An arginine on one of the target's helices stands beside a strip of leucines, setting a positive charge right next to a greasy surface. The target is a TetR-like C-terminal domain-containing protein from Microbacterium, and the binder is a 73-residue minibinder. All structures and binding effects here come from computation, not laboratory measurement.

Target: MVVEGRHLGEALLEGSLPSPPLPVSEDLAEDLRAWFSAMSSQAEHGASVEVARALIAVTATDAALGLRLNERLAGPIVEQVVSRLQVAQDAGDVKGDVNVAVVADQFIAMSSYAALLGRPLDEARVDAVVDVLMRGISAR

Starting binder: DDDDDDEDEFLLKLLFIVLEEIYEYLYEKYGVDPYDELFIYYRNRINEYISQGKIRLAFRAAFRLTEIARRRR

Structure prediction before any mutation:
Amino acid sequence: MVVEGRHLGEALLEGSLPSPPLPVSEDLAEDLRAWFSAMSSQAEHGASVEVARALIAVTATDAALGLRLNERLAGPIVEQVVSRLQVAQDAGDVKGDVNVAVVADQFIAMSSYAALLGRPLDEARVDAVVDVLMRGISAR
Amino acid sequence: DDDDDDEDEFLLKLLFIVLEEIYEYLYEKYGVDPYDELFIYYRNRINEYISQGKIRLAFRAAFRLTEIARRRR
């Protein structure tokens, strides 16, 4: 199925959402903190909350459509977090038996939940979230 | 003003991604003909909202369309 407006819009807008870059430094905790803060700041603009709530409502009523949308919208973000965690695991900074995909899911779930509530994580909550995560995954 | 422009651009990109998936899903799952009068009506309303900068209303119309398509089965 091809519709004139949708086909043209797709060609003009590329195919992915802009997102804050996830830094790759020697300090995983700081990289995650910076990224999480940037993602939370992006969500403070209100419009993201209304859309996030609508996407969740769609998922509640049509799980297959919800999964399709989630894969398209969150997939690239999840891949970015998994890649960063994998780099840290390969370097010996994250425990070798940690499932980095599950850890990435936890990060995304916390951002999504904050957006749902319309309460972006402030700096102190971001710090606390990253601290809890690092205590669970850090090899040090 | 610059912050508003950035938000509108982000929401517009998000909207087109969501519309692409919705239209493909409706065709694949429910056999929705792109020339069906009801779906042409909603697509025209969505395009009109976009042209007016009413991106949030366009999202509502898109999600409403998915509900209507489900119920028509």

The binder's first helix runs past that arginine, target Arg68, while its third reaches target Glu50 through Val58, and Leu65. Each variant makes substitutions in the current lead, initially the starting binder, and is compared with it.

## Positions 10 and 14

What does Phe10Tyr + Leu14Ala do?

Prediction: binding is stronger, and this variant becomes the current lead. Tyr10 keeps the old ring's contacts with target Leu17 and Pro18 and adds Ala47, Ser48 and Val51. Ala14 gives up target Leu17 and Leu73 but retains Val51. The smaller side chain may make room for the tyrosine, though neither substitution is tested alone.

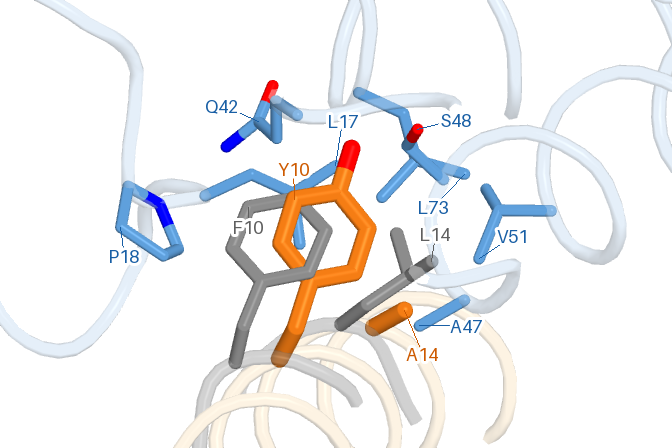
Phe10Tyr + Leu14Ala near target Leu17, Pro18 and Val51, with old side chains gray, new ones orange and target residues blue. Dashes in these pictures mark polar contacts in a single prediction; the text follows the consensus of the predictions, so the two can differ.

## Positions 21 and 28

How does Glu21Gln + Glu28Met fare?

Prediction: weaker binding. Glu21 forms salt bridges with target Arg68 and Arg72, whereas neutral Gln21 offers a hydrogen bond to Arg68. Met28 loses the glutamate's bridge to Arg68 too. The arginines appear to prefer charged partners.

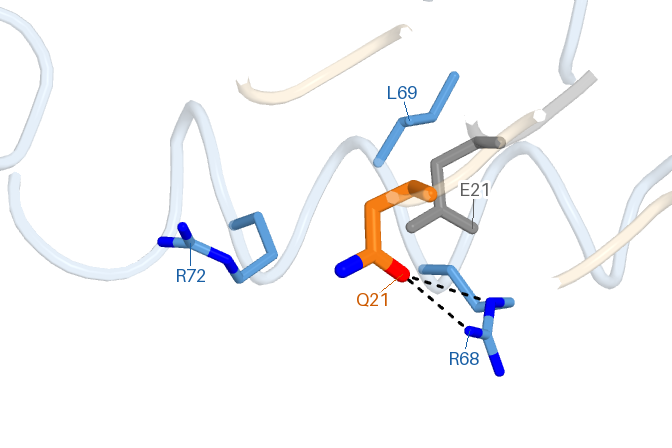
Glu21Gln beside target Arg68, Leu69 and Arg72.

## Positions 11 and 60

What follows from Leu11Phe + Arg60Ala?

Prediction: binding weakens. Phe11 extends the leucine's contact with target Ala47 to Glu50 and Val51, but Ala60 forfeits a salt bridge to Glu50. The lost charge pair, the rigid ring or both could be responsible.

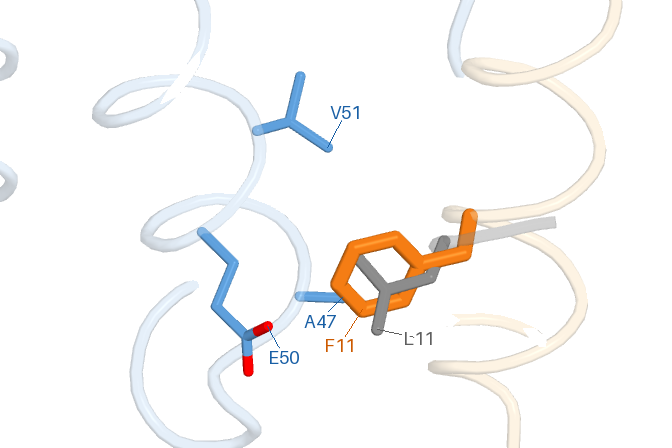
Leu11Phe beside target Ala47, Glu50 and Val51.

## Positions 11 and 24

And Leu11Asn + Glu24Ala?

Prediction: this variant binds more weakly. Polar Asn11 still meets target Ala47, probably a poor match for that methyl group, and binder Tyr10 slips off Ala47 and Val51. Ala24 only grazes target Arg68, where the glutamate made a salt bridge.

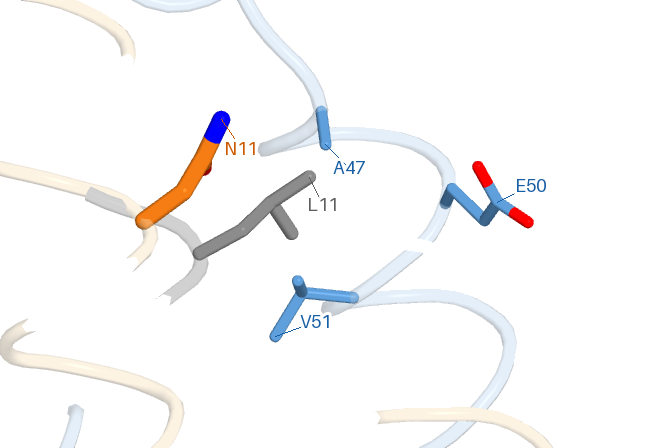
Leu11Asn near target Ala47, Glu50 and Val51.

## Positions 21 and 59

What happens with Glu21Arg + Phe59His?

Prediction: binding is much weaker. The binder can no longer be placed reliably, so new contacts are unknown. Arg21 would plausibly repel target Arg68 and Arg72, while His59 replaces a nonpolar ring lying against target Glu50, Val51 and Ala54.

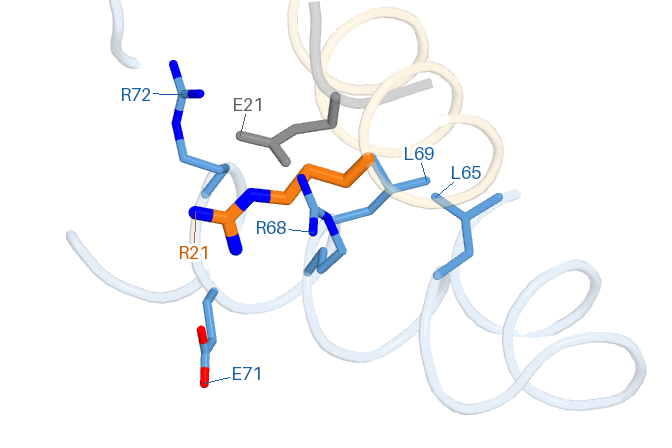
Glu21Arg near target Arg68 and Arg72, with the variant overlaid on the earlier pose.

## Positions 14 and 59

How about Ala14Thr + Phe59Ile?

Prediction: a large drop in binding strength. Thr14 touches target Val51 as alanine does, but Ile59 loses the ring's hold on Glu50, Val51 and Ala54. Isoleucine may lack the reach, and both new side chains branch near the backbone, which helices tend to disfavor.

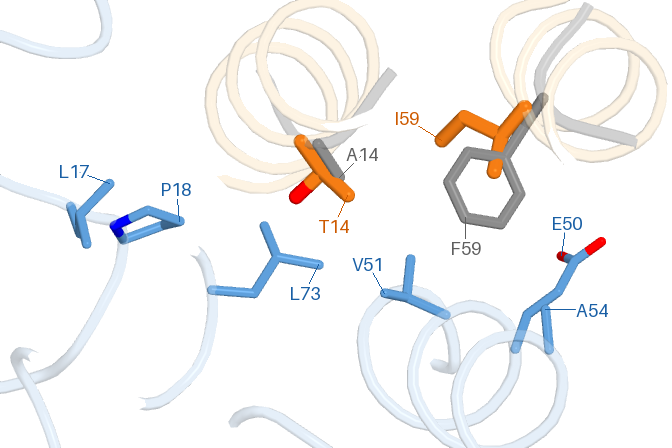
Ala14Thr + Phe59Ile around target Glu50, Val51 and Ala54.

## Positions 7 and 25

What comes of Glu7Asp + Tyr25Phe?

Prediction: the pair weakens binding. Asp7 stays against target His45 and Ala47. Phe25 keeps the ring contacts with target Asp62, Ala64, Leu65 and Arg68, but has no hydroxyl to hydrogen-bond with Asp62, the clearest candidate for the loss.

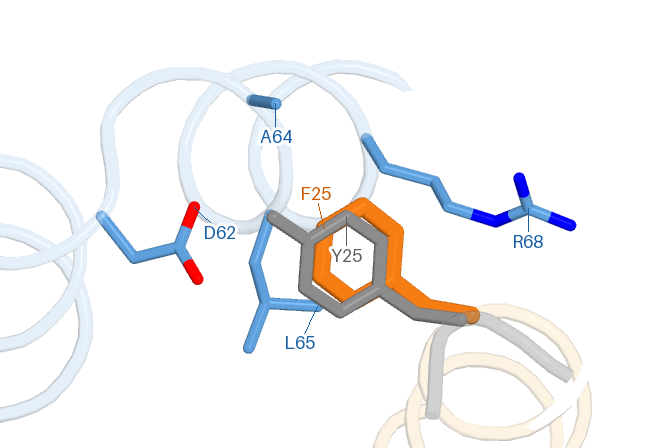
Tyr25Phe among target Asp62, Ala64, Leu65 and Arg68.

## Positions 13 and 21

Where does Lys13Ser + Glu21Arg lead?

Prediction: to far weaker binding. Again, no trustworthy arrangement of the complex emerges. Lys13 only brushes the target's Ser16 to Pro18 loop, so suspicion falls on the charge reversal facing target Arg68 and Arg72, shared by both variants that lose their placement.

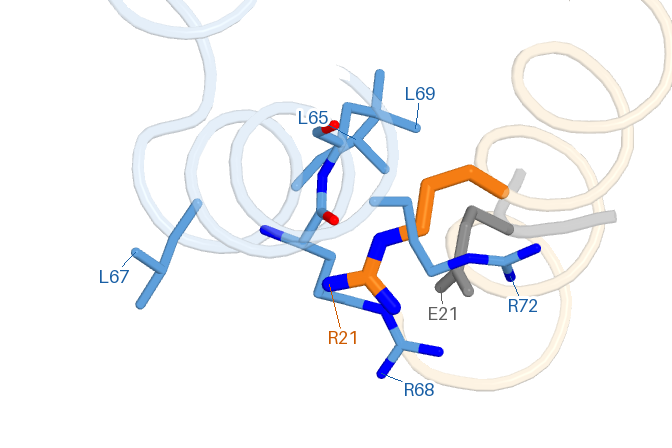
Glu21Arg near target Arg68 and Arg72, with the variant superimposed on the earlier pose.

## Positions 28 and 63

What about Glu28Gln + Phe63Ile?

Prediction: binding comes out weaker. Gln28 loses the salt bridge to target Arg68, and binder Glu24 loses its own. Ile63 keeps target Ala54 and Val58 but misses Leu69, which the ring reaches. Both charge pairing and nonpolar coverage shrink.

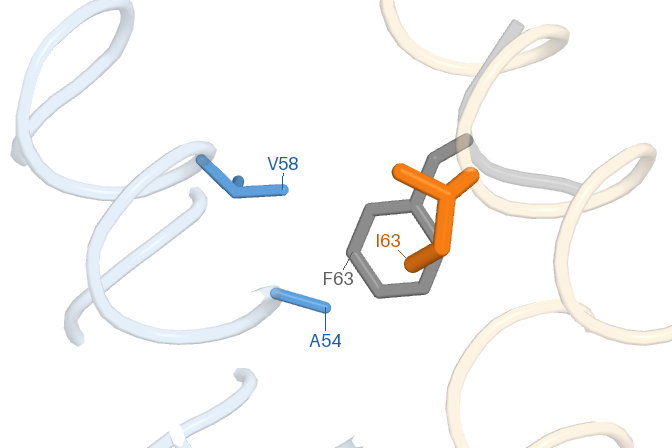
Phe63Ile beside target Ala54 and Val58, with the old binder overlaid on the new pose.

## Positions 11 and 35

How does Leu11Met + Tyr35Glu turn out?

Prediction: stronger binding, so both substitutions join the current lead. Met11 spreads from target Ala47 to Glu50 and Val51. Phenylalanine reached the same residues in a weaker variant, so methionine's flexibility or the retained binder Arg60 may matter. Loop position 35 has no lasting target contact either way, though an indirect effect is possible.

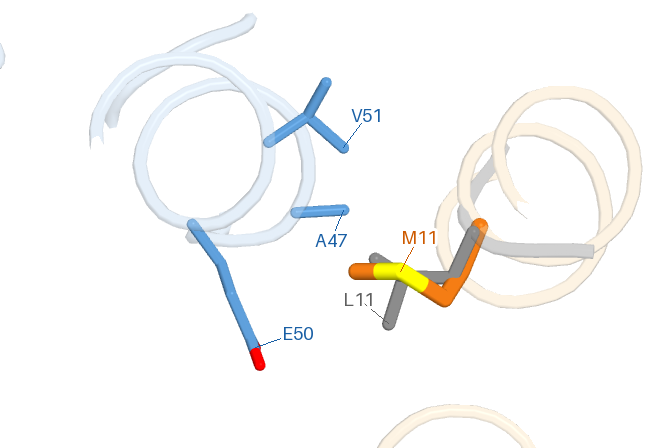
Leu11Met against target Ala47, Glu50 and Val51.

## Positions 16 and 19

What does Phe16Arg + Leu19Ile bring?

Prediction: the variant is a weaker binder. Phe16 rests on target Leu12, a nonpolar contact that charged Arg16 does not keep. Neither residue at position 19 engages the target steadily.

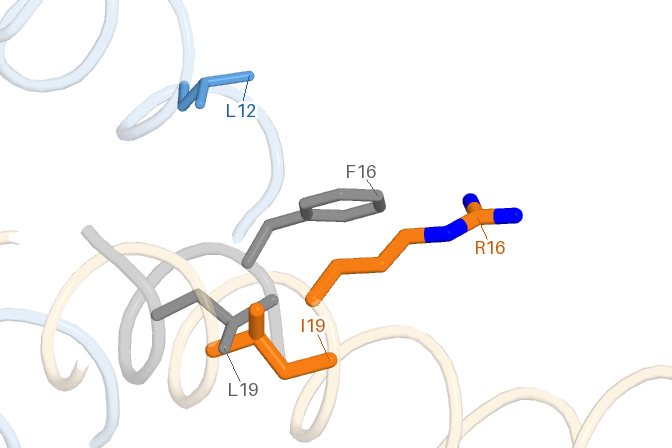
Phe16Arg + Leu19Ile near target Leu12.

## Positions 14 and 28

What is the effect of Ala14Asp + Glu28Ser?

Prediction: binding becomes much weaker. Position 14 trades target Val51 for Leu73, putting a carboxylate in greasy surroundings, which is probably costly. Ser28 drops the salt bridge to target Arg68, and binder Glu7 loses its hydrogen bond to target Ala47's backbone.

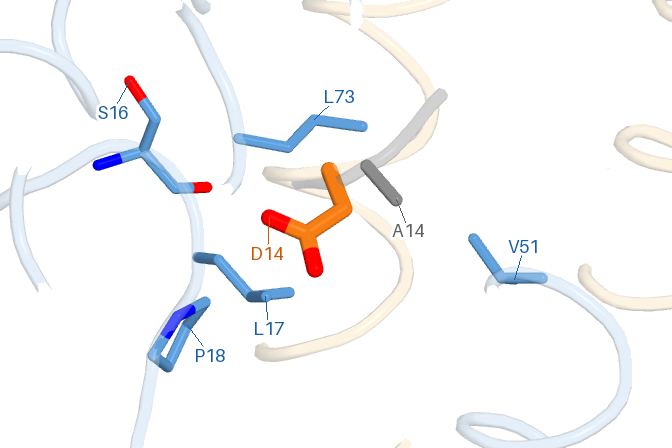
Ala14Asp among target Leu17, Val51 and Leu73.

## Positions 17 and 20

How does Ile17Ala + Glu20Lys compare?

Prediction: it binds more weakly. Ala17 stays by target Arg72 and Leu73, adding a backbone hydrogen bond to Arg72, but loses Gly15 and Ser16. Lys20 leaves the glutamate's salt bridge with Arg72 for contact with target Leu12, consistent with like charges avoiding each other.

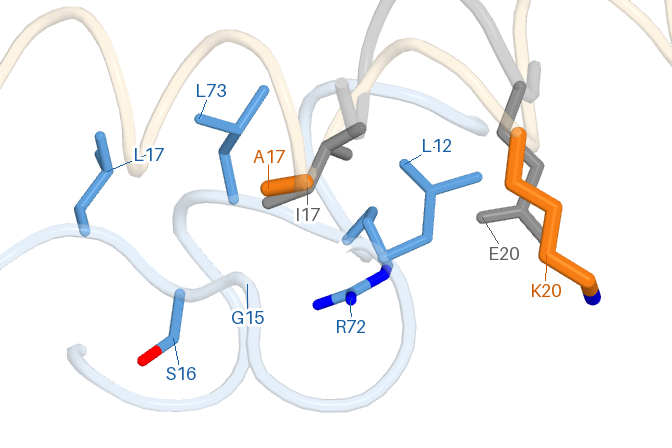
Ile17Ala + Glu20Lys near target Leu12, Arg72 and Leu73.

## Positions 17 and 20 again

And Ile17Met + Glu20Gln?

Prediction: binding is about the same, and the current lead stays. Met17 keeps target Arg72 and Leu73, exchanging Gly15 and Ser16 for Leu17. Gln20 swaps the salt bridge to Arg72 for a hydrogen bond and touches target Leu13. These new contacts may offset the lost charge.

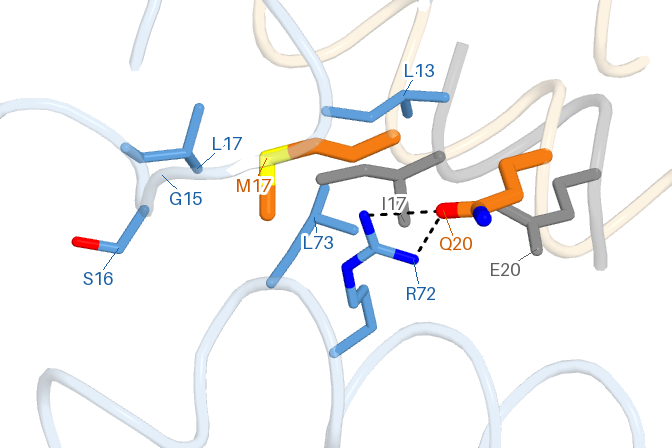
Ile17Met + Glu20Gln near target Leu13, Leu17, Arg72 and Leu73.

## Positions 56 and 66

What results from Arg56His + Thr66Leu?

Prediction: binding weakens sharply. His56 makes a hydrogen bond to target Glu50 where arginine made a salt bridge. Leu66 touches target Leu65 just as threonine does, and binder Phe63 loses target Leu69. The missing charge may contribute, but the contacts don't fully explain so large a drop.

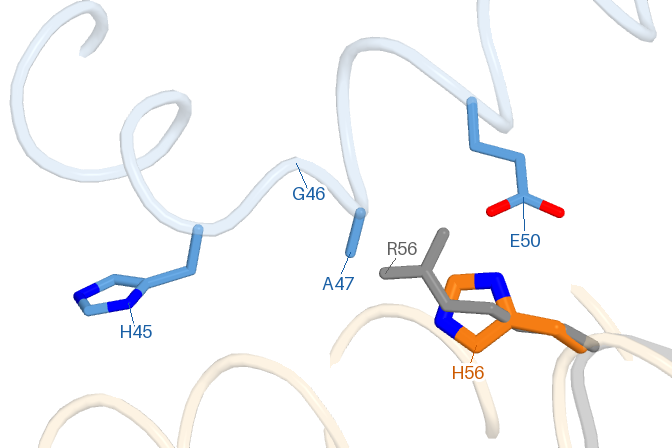
Arg56His beside target Ala47 and Glu50.

## Positions 13 and 22

How does Lys13Tyr + Ile22Leu do?

Prediction: much weaker binding. Position 13 leaves target Pro18 for Leu12, Leu17 and Leu73, while position 22 nearly loses target Leu65. Binder Asp3 lets go of target His45, and binder Glu7 loses its hydrogen bond to target Ala47. The bulky ring may unsettle the helix's seating.

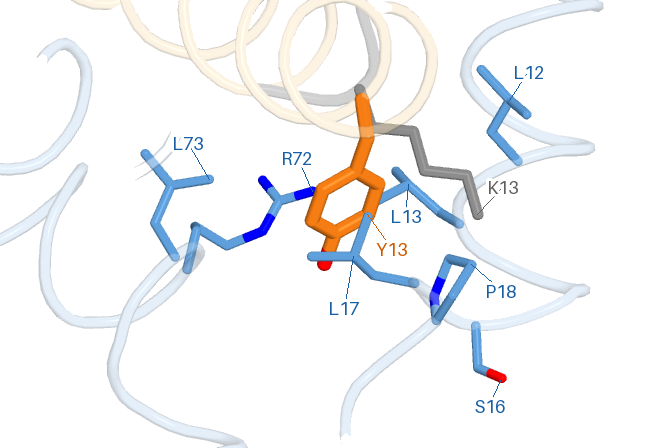
Lys13Tyr among target Leu12, Leu17, Pro18 and Leu73.

## Positions 56 and 59

What about Arg56Leu + Phe59Leu?

Prediction: binding is weaker than the current lead's. Leu56 touches target Glu50 but cannot pair with its charge. Leu59 loses target Val51 and only skims Ala54, again suggesting that this spot suits a phenyl ring.

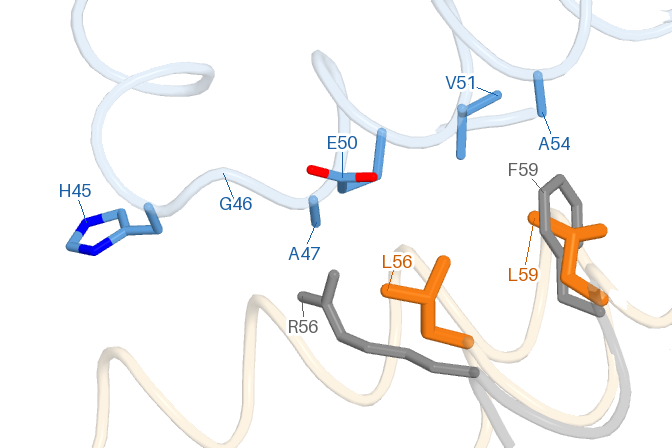
Arg56Leu + Phe59Leu near target Glu50, Val51 and Ala54.

## Positions 32 and 66

What happens with Val32Ile + Thr66Phe?

Prediction: binding strengthens, giving a new current lead. Threonine touches only target Leu65, while Phe66 also covers Val58 and Asp62, a plausible gain from a broad ring. Binder Lys29 gains a salt bridge to target Asp62, though binder Phe63 loses target Leu69. Loop position 32 remains without steady contact, and its share is unknown.

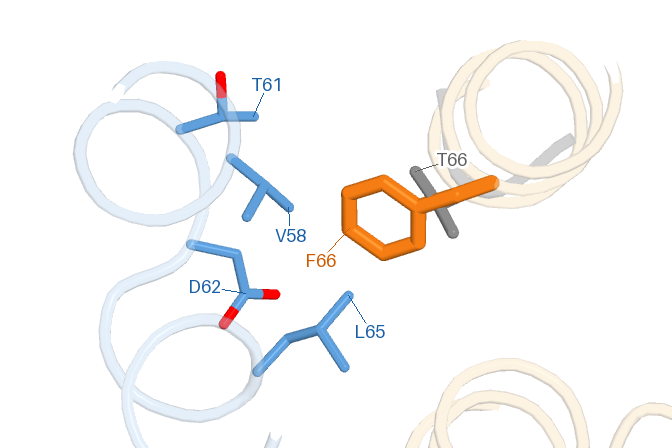
Thr66Phe against target Val58, Asp62 and Leu65.

## Positions 25 and 56

How does Tyr25Val + Arg56Tyr fare?

Prediction: far weaker binding. Val25 retains target Leu65 and Arg68 but loses Ala64 and Asp62, hydrogen bond included. Tyr56 replaces the salt bridge to target Glu50 with a hydrogen bond. The binder shifts and its Glu7 loses the bonds to target Gly46 and Ala47, perhaps because two anchors loosen together.

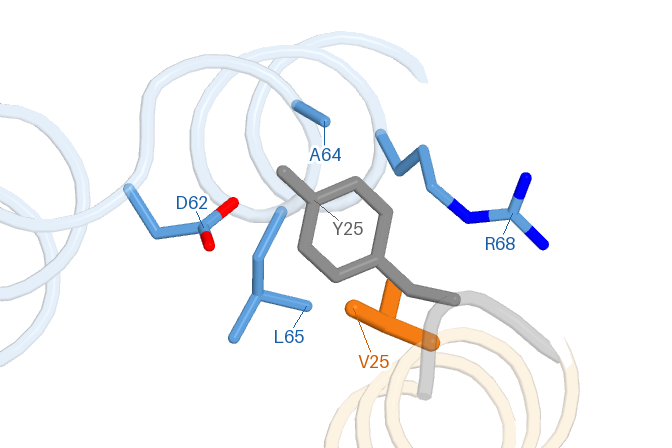
Tyr25Val beside target Asp62, Ala64, Leu65 and Arg68.

## What the target wants

The best design carries Phe10Tyr + Leu11Met + Leu14Ala + Val32Ile + Tyr35Glu + Thr66Phe. Its predicted binding is much stronger than the starting binder's, and its interface is modelled with confidence.

Final binder: DDDDDDEDEYMLKALFIVLEEIYEYLYEKYGIDPEDELFIYYRNRINEYISQGKIRLAFRAAFRLFEIARRRR

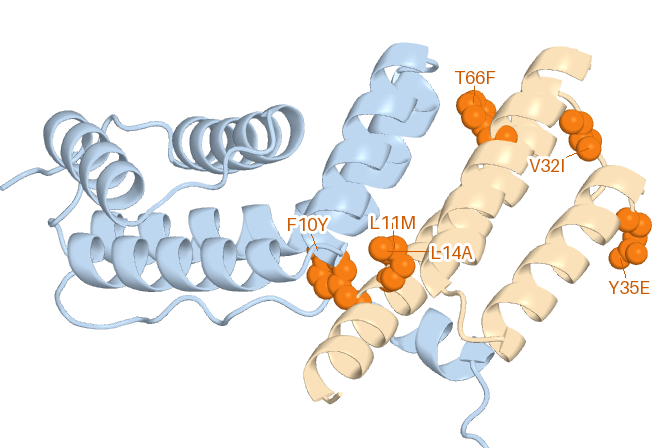
The final complex, with the target pale blue, the binder pale orange and side chains that differ from the start as orange spheres.

Substitutions came in pairs, so individual preferences are inferences. The predictions favor a nonpolar center: binder Tyr10, Met11 and a small Ala14 around target Val51, with phenylalanines at binder positions 59, 63 and 66 along target Val51, Ala54, Val58 and Leu65. Binder positions 16 and 17 suit hydrophobic side chains facing the target's leucines.

Around that center, they favor complementary polar groups. Binder glutamates 21, 24 and 28 meet target Arg68, while target Arg72 takes Glu21 and either glutamate or, alongside Met17, glutamine at position 20. Binder arginines 56 and 60 pair with target Glu50, binder Tyr25 and Lys29 engage target Asp62, and binder Glu7 holds the backbone at target Gly46 and Ala47.

The predictions disfavor positive charge at binder positions 20 and 21, polar side chains at 14, a bulky ring at 13, smaller replacements at 25, 59 and 63, and loss of the charge at 28 or 56.